Swaps in an antibody Fv against Wag31

The target is the cell wall synthesis protein Wag31 from Mycolicibacterium: MSDGPITADEVRVIRFSRPPVGKRGYREGDVDALVQRILDRLDGTGTLTSQQVREARFNKPDLFKRGYAEDEVDEFLDRVATTLERMDRR

The starting Fv, numbered sequentially along each chain: VH: EVQLVESGGGLVQPGGSLRLSCAASGFTDGFTAIHWVRQAPGKGLEWVAEFIIFNGKKYYADSVKGRFTISADTSKNTAYLQMNSLRAEDTAVYYCARNDLASTKYYNAYGFAYWGQGTLVTVSS VL: DIQMTQSPSSLSASVGDRVTITCRASQSEYIWVAWYQQKPGKAPKLLIYSTSTLQSGVPSRFSGSRSGTDFTLTISSLQPEDFATYYCQQNYDVPLTFGQGTKVEIK

Structure prediction before any mutation:
């Protein structure tokens, strides 16, 4: 969709769809925690690096929950990692 | 000097269509997300639709899904709500609303800081 | 869907009273609540976002707090201009949901 650097404001409003029926995605709480760390970094108050974003792993959803669609989270994190690479170089 | 102005409301018969507009002015930040919220006469607030511009995602309340389409023209700073197959229960004042993200420290923790004046849609035989 | 159950539906109060309005969310994990004031014929006005952060220009007599799934708007000393209807809202997951509203009336 967008190829430019992701901004803090865009992170503040992002949503992730549920996966298709019969599939389980990433645990919502794990993704939400990383999103907050991303926002903290983009606001200048955190230390999250591009490598940490690329190494992120997520548990399966809690019982009776489907979680977030993996495709959407992965696409978002790829864009974040690229943005943080630019910031890490100064 | 920030302003949202809705237009396009009016009287329409069941099964009819209307297109609402929400013109934005005075904003210095990007056009990242816009919402429509409605309020039936004497009733509470009901969220209708969201368009998240940066990724193109659109979300709708179940009561309008398949009948309403949210869109935006960022070159004109204007959002739209196309309403088809209107029903009596769609009668409401329709507001467009937008967050103010600059002050929000937390993910998904914003509120709607900006609202238009509302435009009345009446669906009646 | 996250339901926001607001109470009371209405209340009567006098100028100077402490007023408390509660919203209960059907889930507490990862949600933040906004509070709005609405006067007849007018659009809603944002009072509180992020559960407890005061919107710019809103008097300090308004405050918000959370205990578990219960979110509370408090007006410490009611003023004549505070007679209005108040709504809570969650913005975590679609559909976004409002409480049903609390009408604060003059006693």

All structures are computed, and whether a swap strengthens, weakens or preserves binding is predicted, not measured.

Trial 1. If heavy Y59F and Y107D are introduced, the predicted verdict is little change. Phe59 still lies against target Arg15 without the hydroxyl. In CDR-H3, Asp107 gives up Tyr107's hold on target Ile14, Asp32, Val35 and Gln36, but heavy Ser103 and Tyr106 now engage target Arg12, which may compensate. The starting design remains the running best.

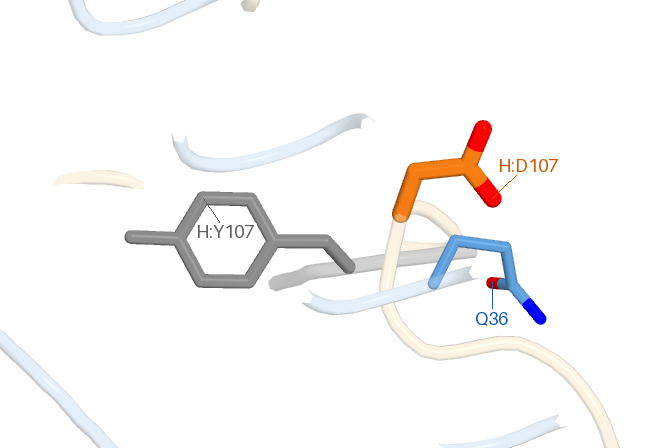
Heavy Y107D near target Gln36, with the old side chain gray, the new one orange and the target blue. Throughout, dashed lines are the polar contacts of just the one model drawn; the text counts only contacts that most of the models share.

Trial 2. All told, the variant with heavy Y107N and light Y30T is predicted to bind more weakly. It has no reliable pose, but these small polar residues probably cannot replace Tyr107's packing or light Tyr30's cover over target Gly29.

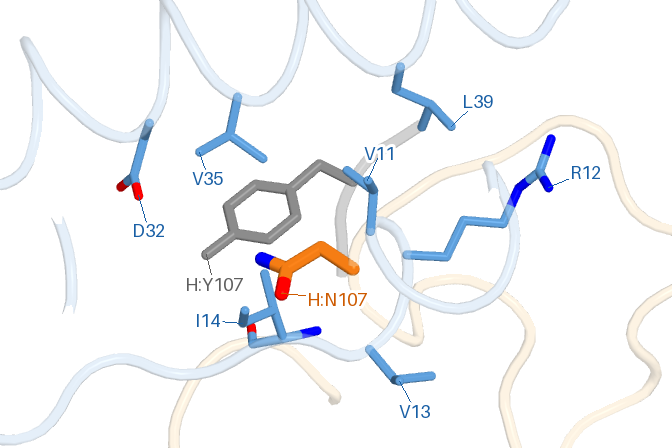
Heavy Y107N with target Ile14, Asp32 and Val35.

Trial 3. Adding heavy K57Y and Y107M should, by prediction, make binding much weaker. The model cannot place this variant confidently. Tyr57 lacks the charge that pairs Lys57 with target Glu72, and methionine lacks Tyr107's hydroxyl for the target Ile14 backbone; either could contribute.

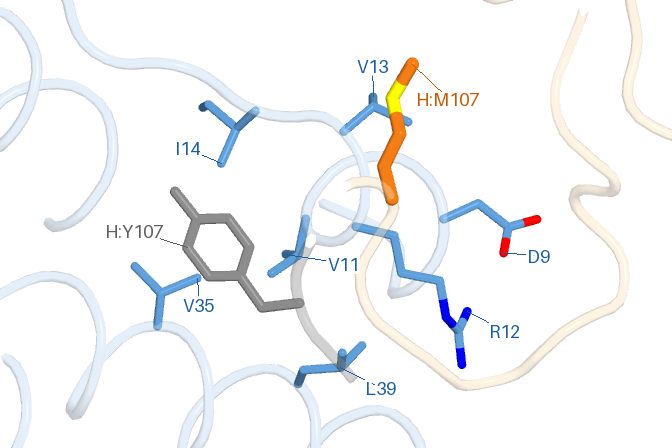
Heavy Y107M with target Ile14, Val35 and Leu39.

Trial 4. The modelled interface after heavy E50W and F54N is far less stable, with no dependable pose. In CDR-H2, Glu50 forms a salt bridge with target Arg15, while Phe54 covers target Glu10, Val13 and Ile14. Removing both the charge and the nonpolar cover is a plausible cause.

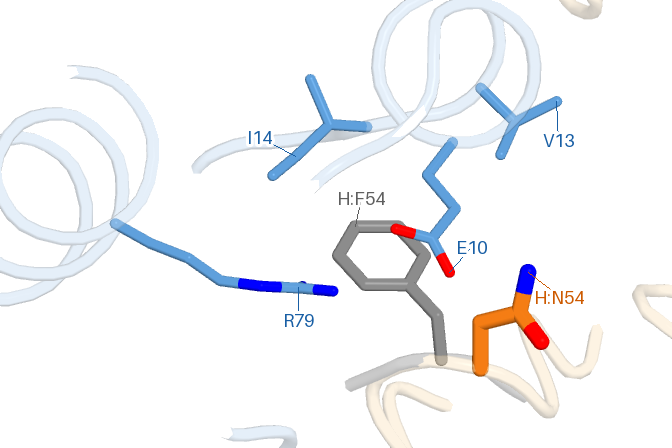
Heavy F54N with target Glu10, Val13 and Ile14.

Trial 5. The modelled complex suggests that heavy F54L and T104L with light D93Y, versus the running best, leave binding about the same. Leu54 trades target Val13 and Ile14 for Asp9, and Leu104 adds packing to the existing backbone bond with target Arg12. Tyr93 replaces a salt bridge to target Arg18 with a hydrogen bond and packing. Gains and losses may cancel, and the swaps are not kept.

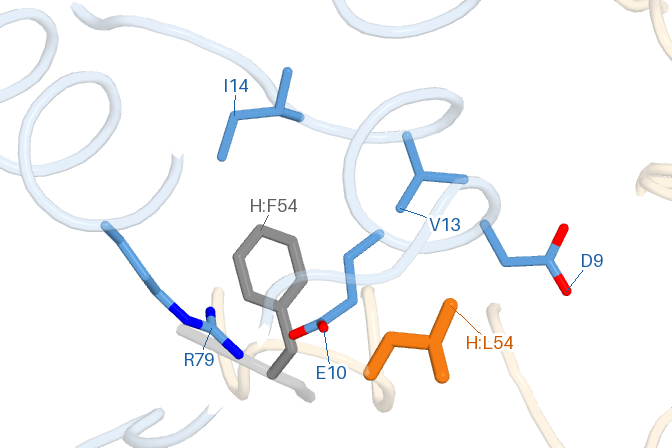
Heavy F54L with target Asp9, Glu10, Val13 and Ile14.

Trial 6. If heavy N108L and Y110I are applied, predicted binding goes down. Asn108 only grazes the target, whereas Tyr110 rests on target Val13. The pose is uncertain, but isoleucine may be too short to do the ring's job.

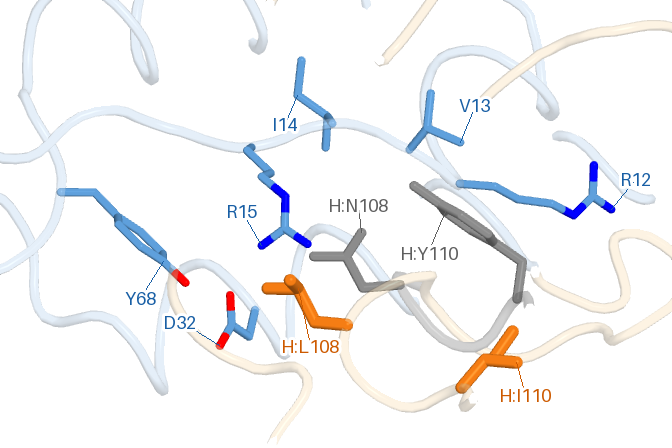
Heavy N108L and Y110I with target Arg12, Val13 and Arg15.

Trial 7. With heavy A33L and N99L, the computed verdict is improvement. In CDR-H1, Leu33 reaches target Val13, which alanine does not steadily touch, while Leu99 brushes it as Asn99 did. Nonpolar surroundings should suit this valine, although heavy Leu101 loses its packing there. The pair becomes the running best.

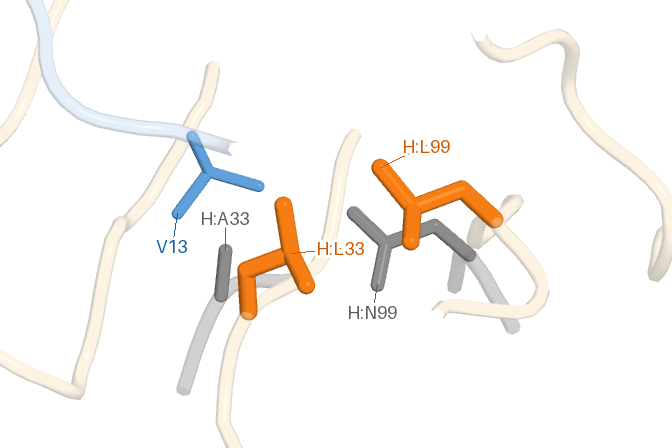
Heavy A33L and N99L around target Val13.

Trial 8. Overall, the heavy K105Y and N108K variant is predicted to bind much more weakly, and its pose is unresolved. Lys105 bonds to target Gln36 through its backbone, which tyrosine could also do, and Asn108 has little contact to lose. The old contacts do not explain the drop.

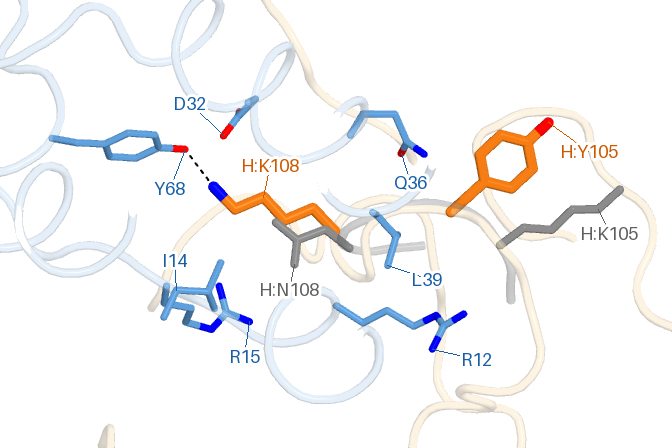
Heavy K105Y and N108K with target Arg12, Arg15, Asp32 and Gln36.

Trial 9. Adding heavy N108K and A109G is expected to make binding tighter. The longer Lys108 hydrogen-bonds to target Tyr68, although heavy Tyr110 leaves target Val13 and light Asn91 loses a bond to target Arg15. Gly109 makes no steady contact, but may let the loop accommodate the lysine. Both swaps join the running best.

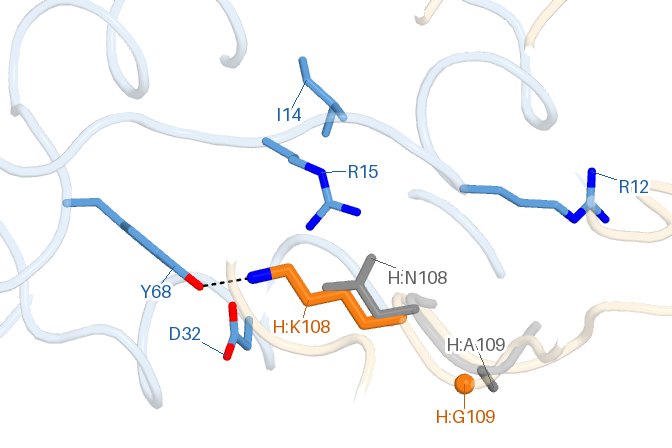
Heavy N108K and A109G with target Arg15, Asp32 and Tyr68.

Trial 10. The interface after heavy S103N, K105Y and Y106L is predicted to be much less stable. Leu106 gains packing on target Asp32, but Asn103 only skims target Arg12, and Tyr105 lacks the backbone bond to target Gln36. That loss suggests a shifted CDR-H3 tip.

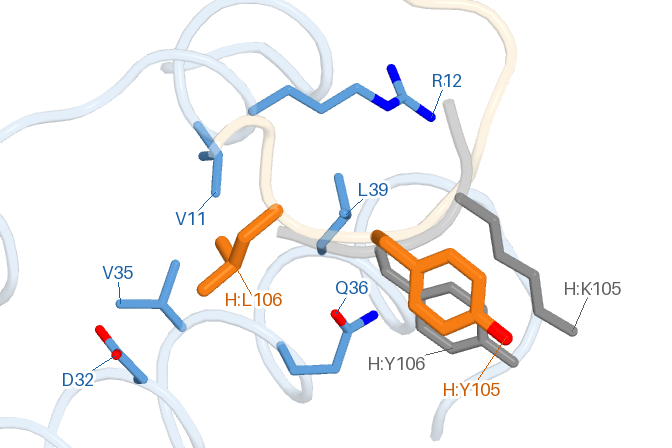
Heavy K105Y and Y106L with target Arg12, Asp32 and Gln36.

Trial 11. The model suggests that heavy Y59Q and K105S loosen binding relative to the running best. Ser105 keeps the backbone bond to target Gln36. Gln59, however, comes away from target Arg15, and heavy Leu33 from target Val13. An aromatic face probably suits the arginine better than an amide does.

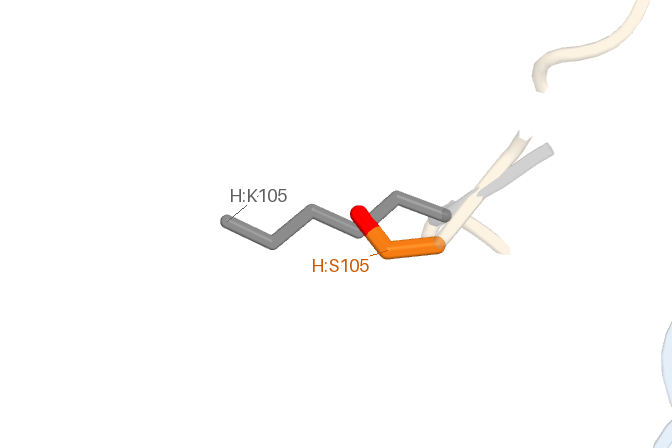
Heavy K105S, with no target residue near enough to draw.

Trial 12. If heavy I52T and light Y92I are applied, computed binding falls. The smaller, polar Thr52 scarcely reaches target Val13. In CDR-L3, Ile92 has no hydroxyl and forfeits Tyr92's hydrogen bonds to target Asp32 and Tyr68. Either loss could account for the result.

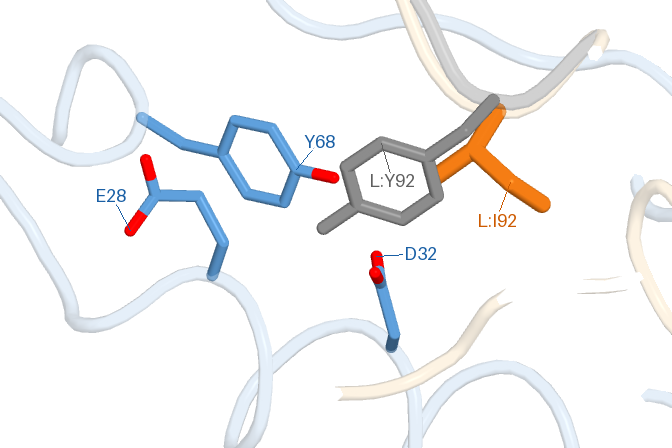
Light Y92I with target Glu28, Asp32 and Tyr68.

Trial 13. If heavy N55D and K105Y are introduced, the predicted verdict is severe impairment. Asn55 lies at the edge of target Glu10, so aspartate may bring repulsion. Without a trustworthy pose, that cannot be separated from the effect of replacing Lys105.

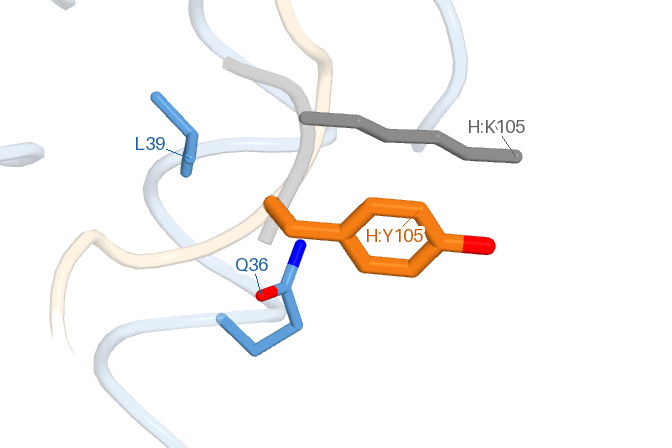
Heavy K105Y with target Gln36 and Leu39.

Trial 14. All told, the heavy T104P and K105Y variant is modelled as binding far more weakly. The backbone bonds from these positions to target Arg12 and Gln36 both disappear, and heavy Tyr107 loses its bond to target Ile14 and its packing on Val35. Proline restricts the backbone and has no amide hydrogen, so it may distort the loop.

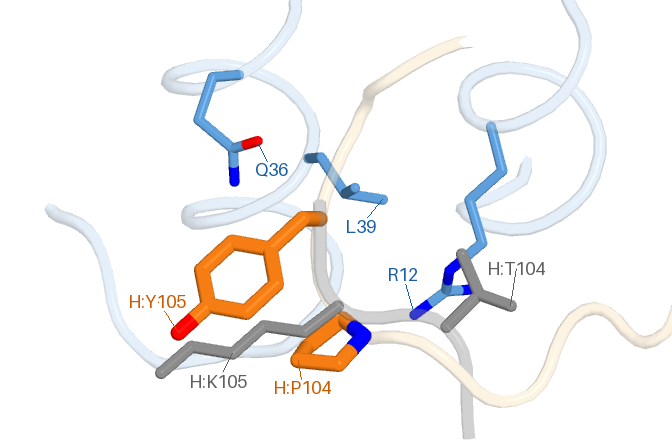
Heavy T104P and K105Y with target Arg12, Gln36 and Leu39.

Trial 15. Adding heavy Y106R and light D93L should make predicted binding weaker. Position 106 stays peripheral, while Leu93 offers target Arg18 only packing in place of a salt bridge. Light Tyr92 also loses its bond to target Tyr68. A new salt bridge from heavy Lys108 to target Asp32 apparently does not compensate.

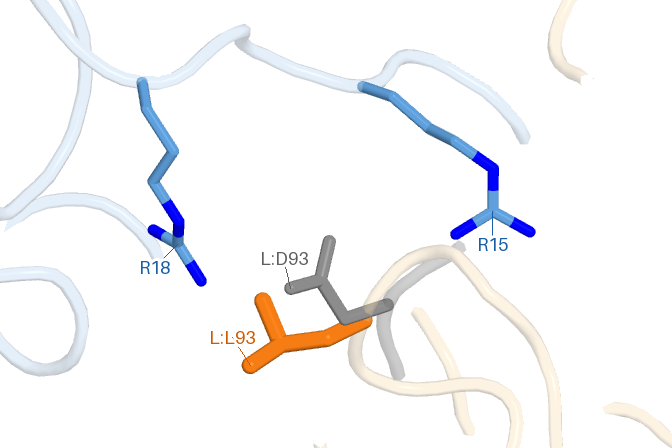
Light D93L with target Arg15 and Arg18.

Trial 16. The computed interface after heavy F54Y and light L96Y is far less stable. Phe54 lies on target Asp9, Glu10 and Val13, and Leu96 just reaches target Arg15. The larger replacements might crowd these sites, though no pose is firm enough to tell.

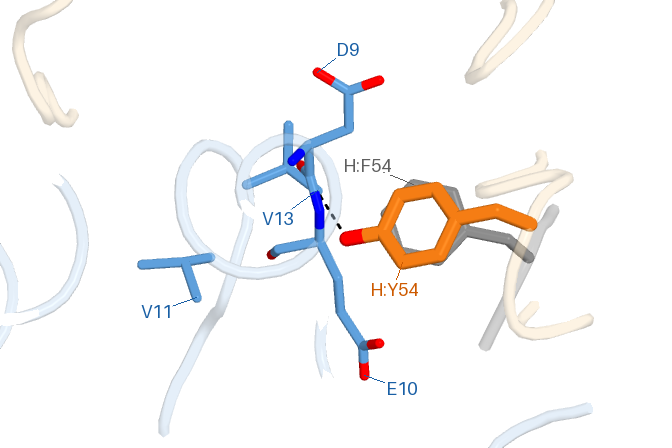
Heavy F54Y with target Asp9, Glu10 and Val13.

Trial 17. The modelled complex suggests that heavy F31L, T32P and K105Y, versus the running best, tighten binding. Positions 31 and 32 have no steady target contact before or after. Tyr105 keeps the backbone bond to target Gln36, and light Tyr92 gains one to target Arg15. Since every earlier variant carrying K105Y fares badly, its context seems to matter. Pro32 may help shape CDR-H1, but no swap is isolated. All are kept.

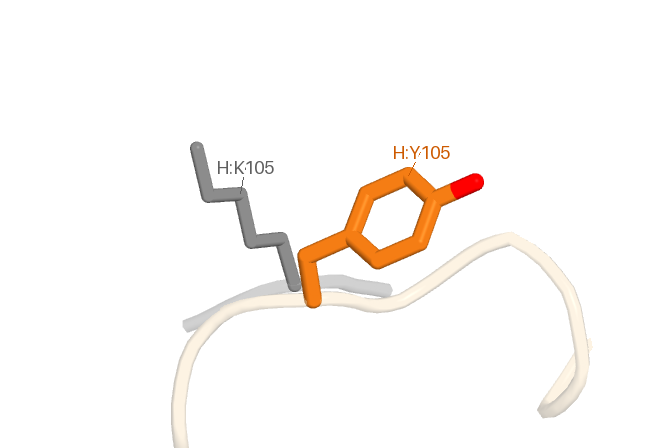
Heavy K105Y, with no target residue within drawing range.

This last variant is the overall best, carrying heavy F31L, T32P, A33L, N99L, K105Y, N108K and A109G. It has a confidently modelled interface and is predicted to bind far better than the start.

Its sequence: VH: EVQLVESGGGLVQPGGSLRLSCAASGFTDGLPLIHWVRQAPGKGLEWVAEFIIFNGKKYYADSVKGRFTISADTSKNTAYLQMNSLRAEDTAVYYCARLDLASTYYYKGYGFAYWGQGTLVTVSS VL: DIQMTQSPSSLSASVGDRVTITCRASQSEYIWVAWYQQKPGKAPKLLIYSTSTLQSGVPSRFSGSRSGTDFTLTISSLQPEDFATYYCQQNYDVPLTFGQGTKVEIK

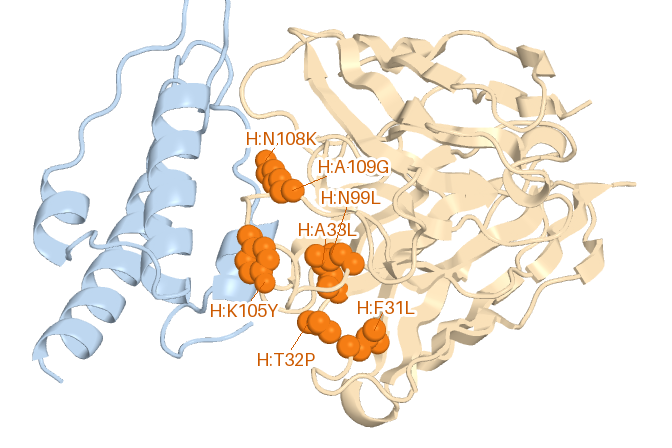
The final complex, with the target pale blue, the binder pale orange and the swapped side chains as orange spheres.

The predictions favor nonpolar side chains around target Val13, supplied by heavy Leu33, Ile52, Phe54 and Leu99. For target Arg15 they favor an acid at heavy 50 and an aromatic ring at heavy 59, with backbone bonds from light 91 and 92. Light Tyr92 also bonds to target Asp32 and Tyr68, while target Arg18 appears to want a polar partner at light 93, either aspartate or tyrosine.

In CDR-H3, the favored designs keep backbone bonds to target Arg12 and Gln36, so loop shape may matter as much as side chains. Heavy Lys108 with Gly109 is favored, even though the lysine ends up near the like charge of target Arg15. Heavy Tyr107 makes broad contact, although one variant with aspartate there holds level.

The predictions argue against proline at heavy 104, an acid at heavy 55, tyrosines at heavy 54 and light 96 together, and stripping the polar groups from light 92 or 93. Every trial combines swaps, so these cautions apply most firmly to the combinations tried.